# Fitting a minibinder to a PRC-barrel domain

A tryptophan on a loop, flanked by a histidine and a second tryptophan, is the most distinctive residue of this site. The target is a PRC-barrel domain-containing protein from an Acidobacteriota bacterium, and the binder is a 92-residue minibinder.

Target sequence: MELLFGIHVREHGYRIGRFAGVEVERGTQRVRSIFVSADGDMGSHAQTRPIEAVPIDHFAGDIVLRAFTTSVDPPTGEPLLLSRATRLVRSGHQIGRLVGVEVSPDSGALTGVFGRQHWWTRRLRLDGAGLDFSIHGEVRAGASKTRAA

Starting binder: RRRRRYTRYQKRRLRRQFNEFVDWLRSLARRNGDDRGLRRLFRIFARSRDRFDELVDSLPSADEDDADADAYRDDRDARVVLNFMLNALRAQ

Modelled complex:
């Protein structure tokens, strides 16, 4: 499921704002919550909304929030914030900024990220496997991340 | 159906995209020793800013909550800005 920043978010049938960011748990790489704002940018008015890991729904291109019935487990580490401000780096080179994320609708797993250098350039997808979040404000991927046994 | 309608959010995005490209072109010219060709392109598009704003204002409007409004699509907005820029170049 592609979640692009700026798409609408609905709660109880009403559009409450635009998708501005995701909070991801480092240990599991699962989306824990989303941020919603008027313009899809992070700022002082962005609000955190919990998201059920299963299922994540959408309707007509909107994110649809479900009733909150699950308790939120304590984080196993410092959460990650991914937004339009996040820089995307591949093989040591900045290839743009984040324009969205790809999530599994059944589990909430972060399966990929989308980046673009400029709006007139090609959108690129990086696979969620092997993403490196060690540098604040960046998502890194290396072409040399092999799984040799 | 064949005509796209644009929300206020989409119209603001179009203006931002135009300005971002113009600013990038200015920076590109500077990084290349104030290249004469790149500076000429920058001036053409910078002078066209008011006409671009008029174009955006003239686009058919949609409410943010309108069920018939198009879903957000990056590639559709790109064509509006690109077509305007091509037309501005042809007018030279």
């Amino acid at each position: 499921m592609e979640l692009l920043f700026g798409i609408h978010v609905r709660e109880h049938g009403y559009r409450i704002g635009r998708f501005a960011g995701v909070e991801v748990e480092r240990g599991t790489q699962r989306v824990r919550s989303i941020f919603v704002s008027a313009d899809g940018d992070m700022g002082s008015h962005a609000q955190t909304r919990p998201i059920e890991a299963v299922p994540i729904d959408h309707f007509a291109g909107d994110i649809v929030l479900r009733a909150f019935t699950t308790s939120v487990d304590p984080p196993t580490g410092e959460p990650l914030l991914l937004s339009r401000a996040t820089r995307l780096v591949r093989s040591g080179h900045q290839i743009g900024r984040l324009v969205g994320v790809e999530v599994s609708p059944d589990s909430g797993a972060l399966t990929g990220v989308f980046g673009r250098q400029h709006w007139w350039t090609r959108r690129l997808r990086l696979d969620g496997a092997g993403l490196d979040f060690s540098i604040h404000g960046e998502v890194r991927a290396g072409a040399s991340k092999t799984r040799a046994a | 159906r064949r005509r796209r309608r644009y929300t206020r959010y989409q119209k603001r995005r179009l203006r931002r995209q135009f300005n971002e490209f113009v600013d990038w072109l200015r920076s590109l010219a500077r990084r290349n020793g104030d290249d004469r060709g790149l500076r000429r392109l920058f001036r053409i598009f910078a002078r066209s800013r008011d006409r671009f704003d008029e174009l955006v204002d003239s686009l058919p409007s949609a409410d943010e909550d309108d069920a018939d409004a198009d879903a957000y699509r990056d590639d559709r907005d790109a064509r509006v800005v690109l077509n305007f820029m091509l037309n501005a170049l042809r007018a030279q």

All structures and outcomes here are computed, not measured in a laboratory.

At the start, the binder's helices 1 and 3 surround that tryptophan, target W119, while a binder loop runs along the target's strands. Each variant is made from, and compared with, the best design so far.

## Y9V + W24F

Could you say whether Y9V + W24F favours binding?

Result: Yes, it is predicted to be favourable, and both swaps are kept.

Both shrink helix 1 side chains. V9 still rests against target R18 and D39, though tyrosine's hydrogen bond to R84 goes. F24 keeps tryptophan's contacts with target H118 and W120. Binder T7, A67 and A69 gain hydrogen bonds to target arginines, while E64 loses one. Smaller residues may let the binder settle better.

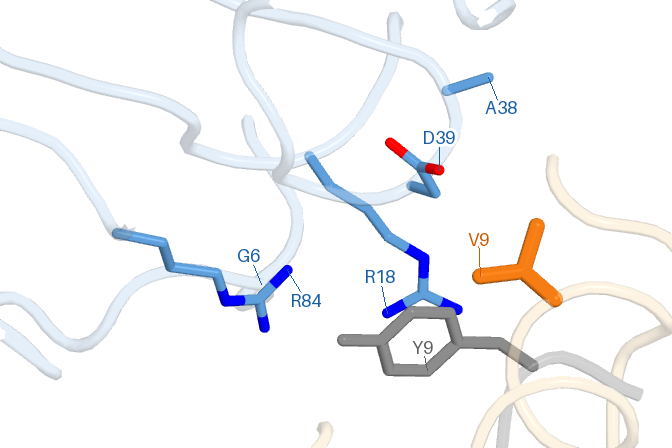
Y9V near target R18, D39 and R84, with the old side chain gray, the new one orange and target residues blue. Here and below, any dashes link polar atoms that lie close in one sampled model; the text follows the consensus of the predictions, so the two can differ.

## Q17E + F21Y + D74A + L82M

Does Q17E + F21Y + D74A + L82M improve binding?

Result: No, predicted binding is far worse.

Binder Q17 and L82 lie against target W119, F21 against W120, and D74 pairs with R116. The variant cannot be placed reliably, so its contacts are unknown. Adding a charge and a hydroxyl beside the tryptophans may be costly.

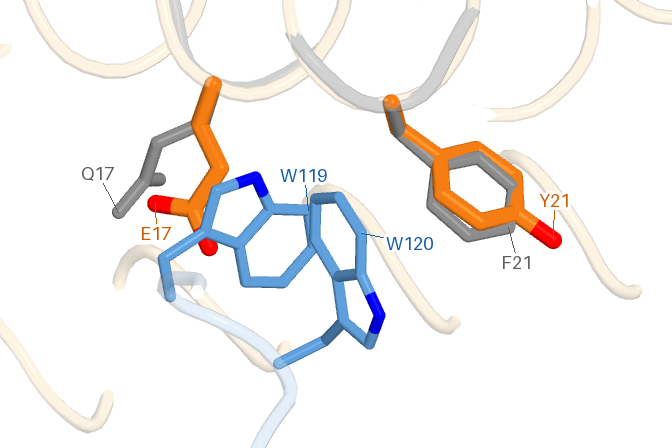
Q17E and F21Y beside target W119 and W120.

## E20M + A71S

Is the E20M + A71S variant a stronger binder?

Result: No, it is predicted to be much weaker.

E20 in helix 1 touches target W119, and loop residue A71 touches target G61. Methionine ordinarily suits an aromatic neighbour, yet no dependable pose emerges, and the old contacts do not explain why.

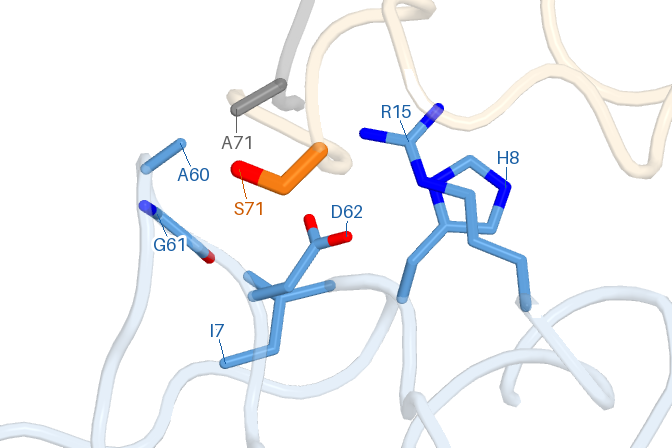
A71S near target I7, H8, G61 and D62.

## R13K + E20L

Would R13K + E20L be a favourable change?

Result: No, it is predicted to be strongly unfavourable.

In helix 1, lysine retains R13's positive charge near the like-charged target R84, and leucine replaces an acid against target W119. The variant's placement is uncertain, leaving the cause open.

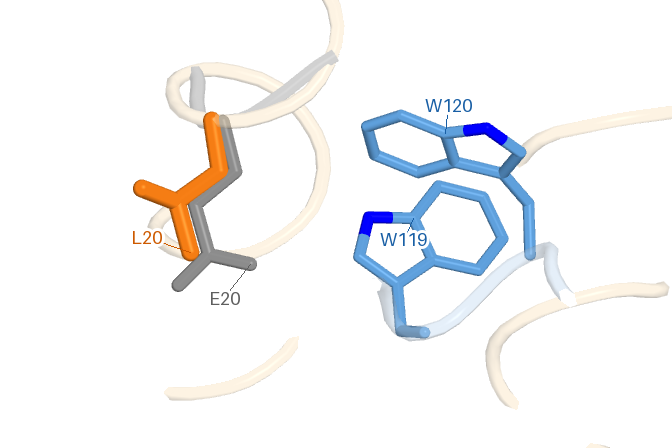
E20L beside target W119 and W120.

## Q10D + Y72F

Does Q10D + Y72F improve binding?

Result: Yes, predicted binding improves, and both swaps carry forward.

In helix 1, Q10 only grazes target R18, whereas D10 forms a salt bridge with it. In the loop, F72 gives up tyrosine's steady contact with target G6 and I7. Binder E64 trades a backbone hydrogen bond to target H8 for another hydrogen bond to it. The new charge pair is the likeliest benefit, though it is not tested alone.

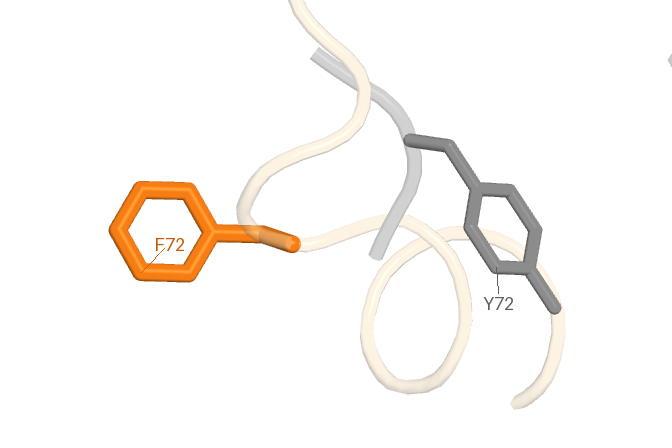
Y72F in the binder, with no target residue close enough to show.

## E20M + A71S, with D10 and F72 present

Is E20M + A71S a stronger binder in this background?

Result: No, the prediction is again much weaker.

Binder E20 still meets target W119, while A71 now has no lasting target contact. The variant has no trustworthy placement, and the contacts offer no explanation.

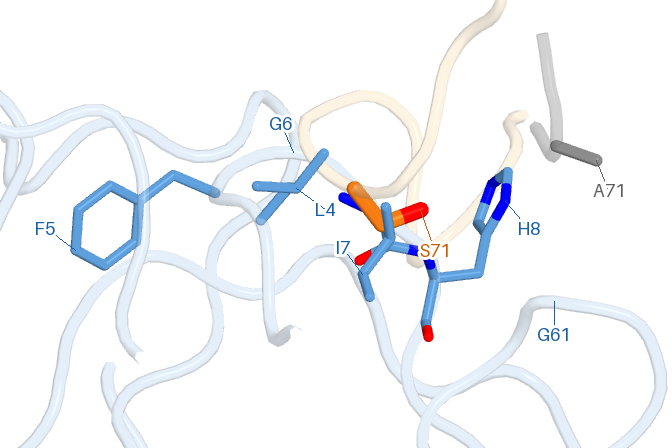
A71S near target G6, I7, H8 and G61.

## R13W + R16Y + F24S + E64Y

Could you say whether R13W + R16Y + F24S + E64Y helps binding?

Result: No, it is predicted to be very unfavourable.

The swaps remove R13's charge near target R84, but also the charges that pair R16 with target D41 and E64 with target R18. Serine cannot cover target H118 and W120 as F24 does. Any of these losses might explain why no clear pose forms.

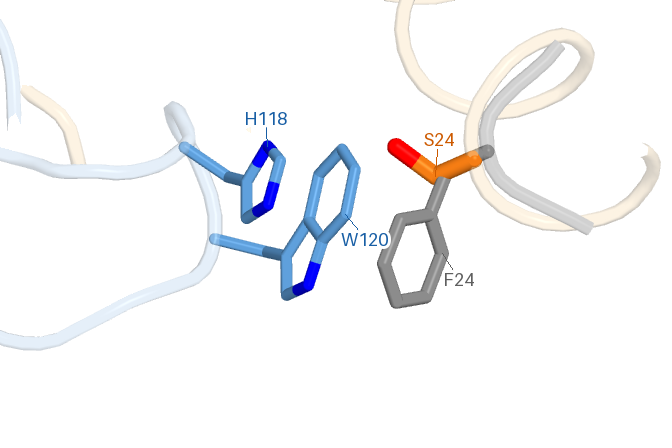
F24S beside target H118 and W120.

## R12Y + E64P + D74E + A78E

Does R12Y + E64P + D74E + A78E improve binding?

Result: No, modelled binding is far worse.

The binder shifts. Y12 exchanges a salt bridge to target D39 for contact with R18 and D39 and a hydrogen bond to D39's backbone. P64 loses glutamate's links to target H8, R15 and R18, making a backbone hydrogen bond to R10 instead. In helix 3, E78 stays against target W119 and takes over the R116 salt bridge from position 74. Binder T7 and V9 lose their contacts. The gains apparently cannot offset the disruption around target R18.

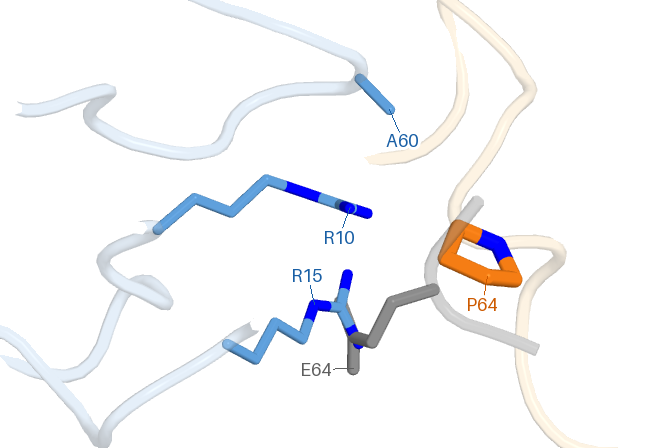
E64P near target R10, R15 and A60.

## F21K + F24N

Is the F21K + F24N variant a stronger binder?

Result: No, it is expected to be far weaker.

These helix 1 phenylalanines cover target W120, with F24 also reaching H118. Charged lysine and polar asparagine probably strip away a needed hydrophobic surface, and the binder finds no convincing position.

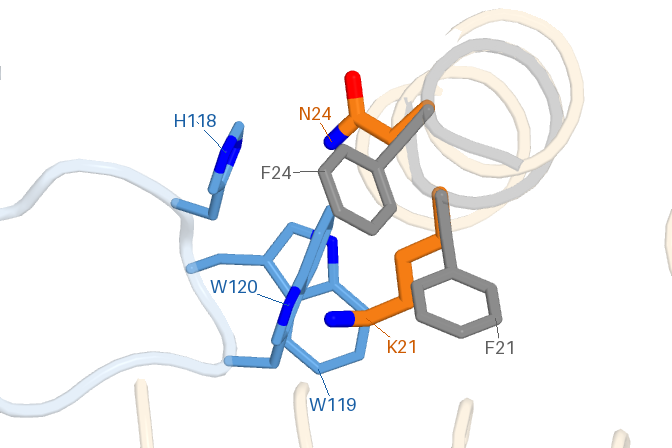
F21K and F24N facing target H118, W119 and W120.

## T7Q + E64Y

Would T7Q + E64Y favour binding?

Result: No, it is predicted to be highly unfavourable.

Both binder loop residues engage target R18, T7 by a hydrogen bond and E64 by a salt bridge. Glutamine has a different reach and tyrosine lacks the charge, so that anchor may loosen, although the pose is too uncertain to tell.

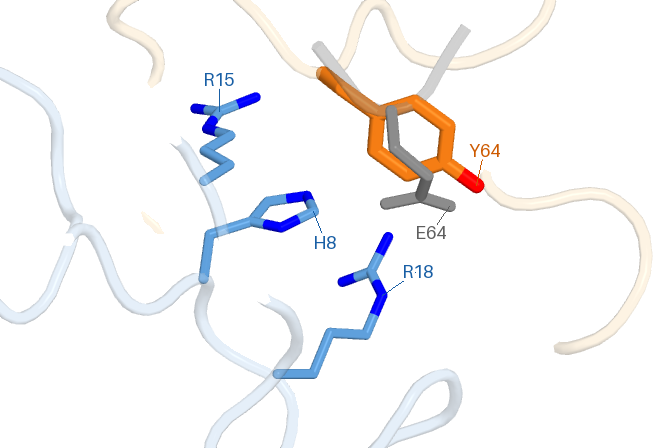
E64Y near target H8, R15 and R18.

## Q17M + E20M + A71S + V81P

Does Q17M + E20M + A71S + V81P improve binding?

Result: Yes, predicted binding improves, and all four swaps are kept.

M17, M20 and helix 3's P81 all lie against target W119, as their predecessors did, and position 17 keeps its backbone hydrogen bond there. Unlike alanine, S71 touches target I7 and hydrogen-bonds to D62 and the H8 backbone. Binder R16 is no longer close to the like-charged target R84, while D74 loses its salt bridge to R116.

Since E20M + A71S alone fares badly, Q17M, V81P or both make the difference here, perhaps by giving target W119 a better-fitting nonpolar surround.

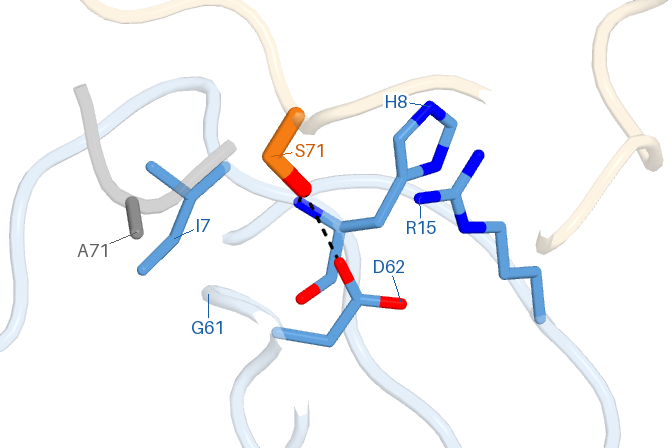
A71S near target I7, H8 and D62.

## F24S + E64P

Is the F24S + E64P variant a stronger binder?

Result: No, it is modelled as much weaker.

Serine removes the binder's ring against target H118 and W120, and proline removes the loop acid paired with target R18. With no reliable pose, either loss could be responsible.

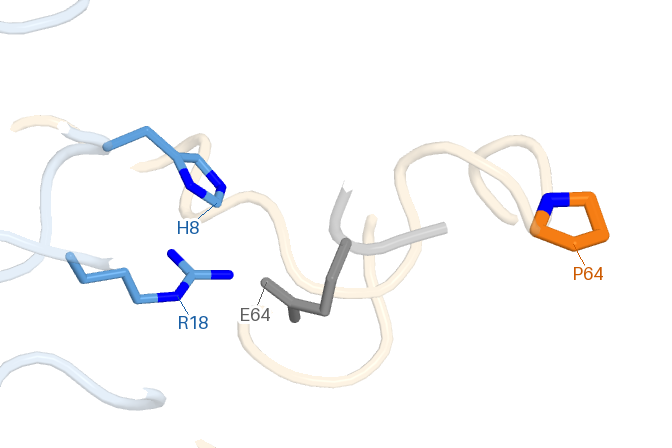
E64P near target H8 and R18.

## F21V + F24W + A67M + S71F

Could you say whether F21V + F24W + A67M + S71F is favourable?

Result: No, it is predicted to be markedly unfavourable.

Valine offers target W120 less surface. Methionine adds bulk where A67's backbone bonds to target R10, and phenylalanine lacks S71's hydrogen-bonding hydroxyl. The pose is unresolved. W24 is compatible with the starting complex, so the other swaps seem likelier causes.

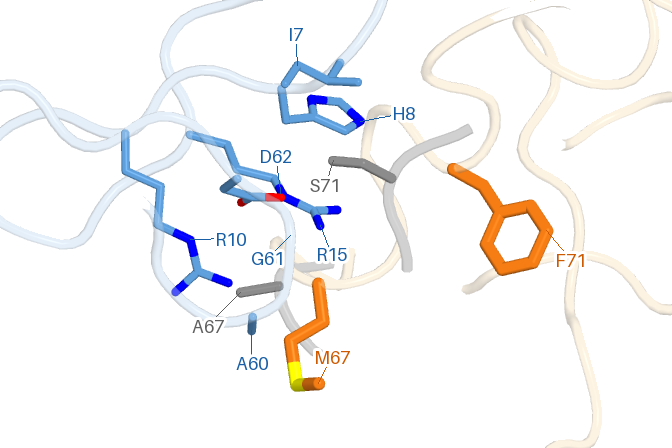
S71F and A67M near target H8, R10 and D62.

## M20E + L82A

Does M20E + L82A improve binding?

Result: No, it is predicted to be roughly neutral, and neither swap is kept.

Binder E20 leans on target W120, where methionine met W119. In helix 3, A82 scarcely reaches the W119 ring that leucine touched. Neither larger hydrophobic residue seems essential here, unless the swaps offset each other.

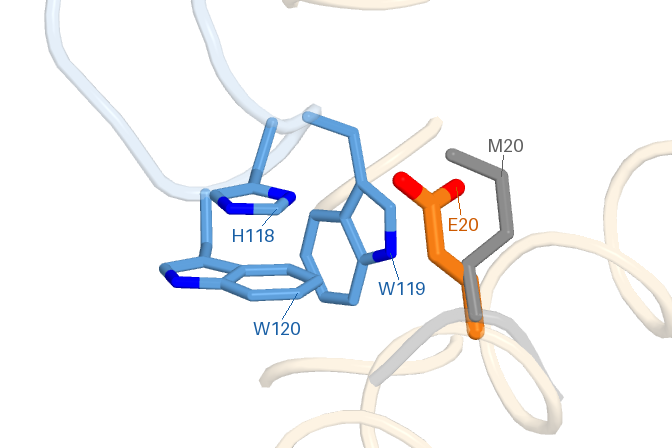
M20E beside target H118, W119 and W120.

## R16Y + D70Y + S71E + R73F

Is the R16Y + D70Y + S71E + R73F variant a stronger binder?

Result: No, its predicted binding is far weaker.

Tyrosine cannot keep R16's salt bridge to target D41. Glutamate puts a negative charge where S71 bonds to the acidic target D62, which may repel it. Binder loop residues D70 and R73 only brush the target beforehand. No firm pose is available to test these explanations.

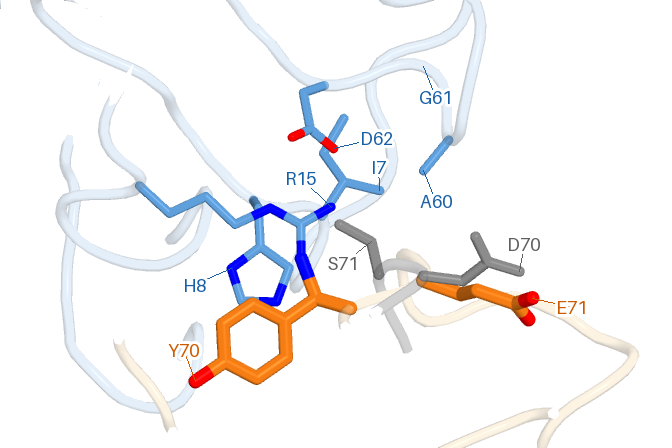
S71E and D70Y near target H8, R15 and D62.

## A69R + D75T

Would A69R + D75T be a favourable change?

Result: No, it is computed to be strongly unfavourable.

Binder A69 makes a backbone hydrogen bond to target R15, and D75 in helix 3 lies just within reach of target R116. Adding a positive charge and removing a negative one near arginines plausibly hurts, though the variant cannot be positioned with confidence.

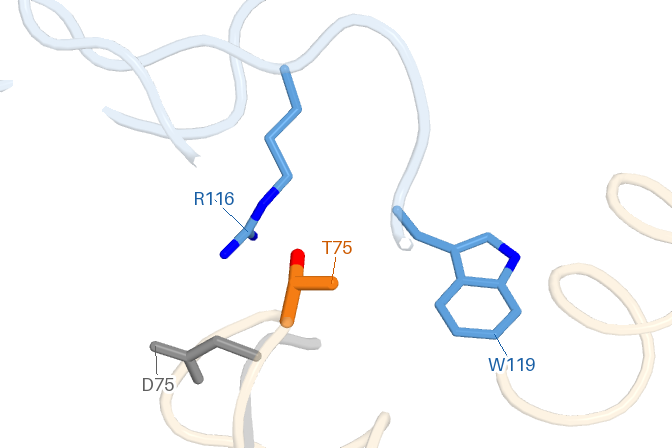
D75T near target R116 and W119.

## What this target wants

The best design carries Y9V + Q10D + Q17M + E20M + W24F + A71S + Y72F + V81P. It is predicted to bind far better than the start, with a confidently modelled interface.

Final binder: RRRRRYTRVDKRRLRRMFNMFVDFLRSLARRNGDDRGLRRLFRIFARSRDRFDELVDSLPSADEDDADADSFRDDRDARVPLNFMLNALRAQ

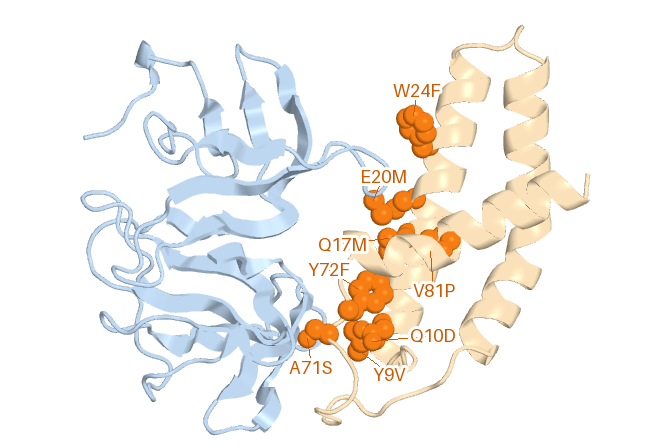
The final complex, target pale blue and binder pale orange, with side chains that differ from the start as orange spheres.

The predictions favour a largely nonpolar cradle for target W119, made of binder M17, M20, A78, P81, L82 and M85, with some latitude at 20 and 82. Phenylalanines at 21 and 24 cover target W120, and F24 also meets H118.

Elsewhere they favour matched polar partners: acids at binder 10 and 64 and threonine at 7 for target R18, with a compact V9 alongside, and arginine at 16 for target D41. The binder loop hydrogen-bonds through the backbone at 66, 67 and 69 to target R15 and R10. S71 reaches target H8 and D62, but appears in an improved design only alongside M17 and P81.

Because every swap comes with others, the warnings are inferences. The predictions argue against small or polar residues at binder 21 and 24, losing the charge at 16 or 64, and large side chains at 67, 69 or 71.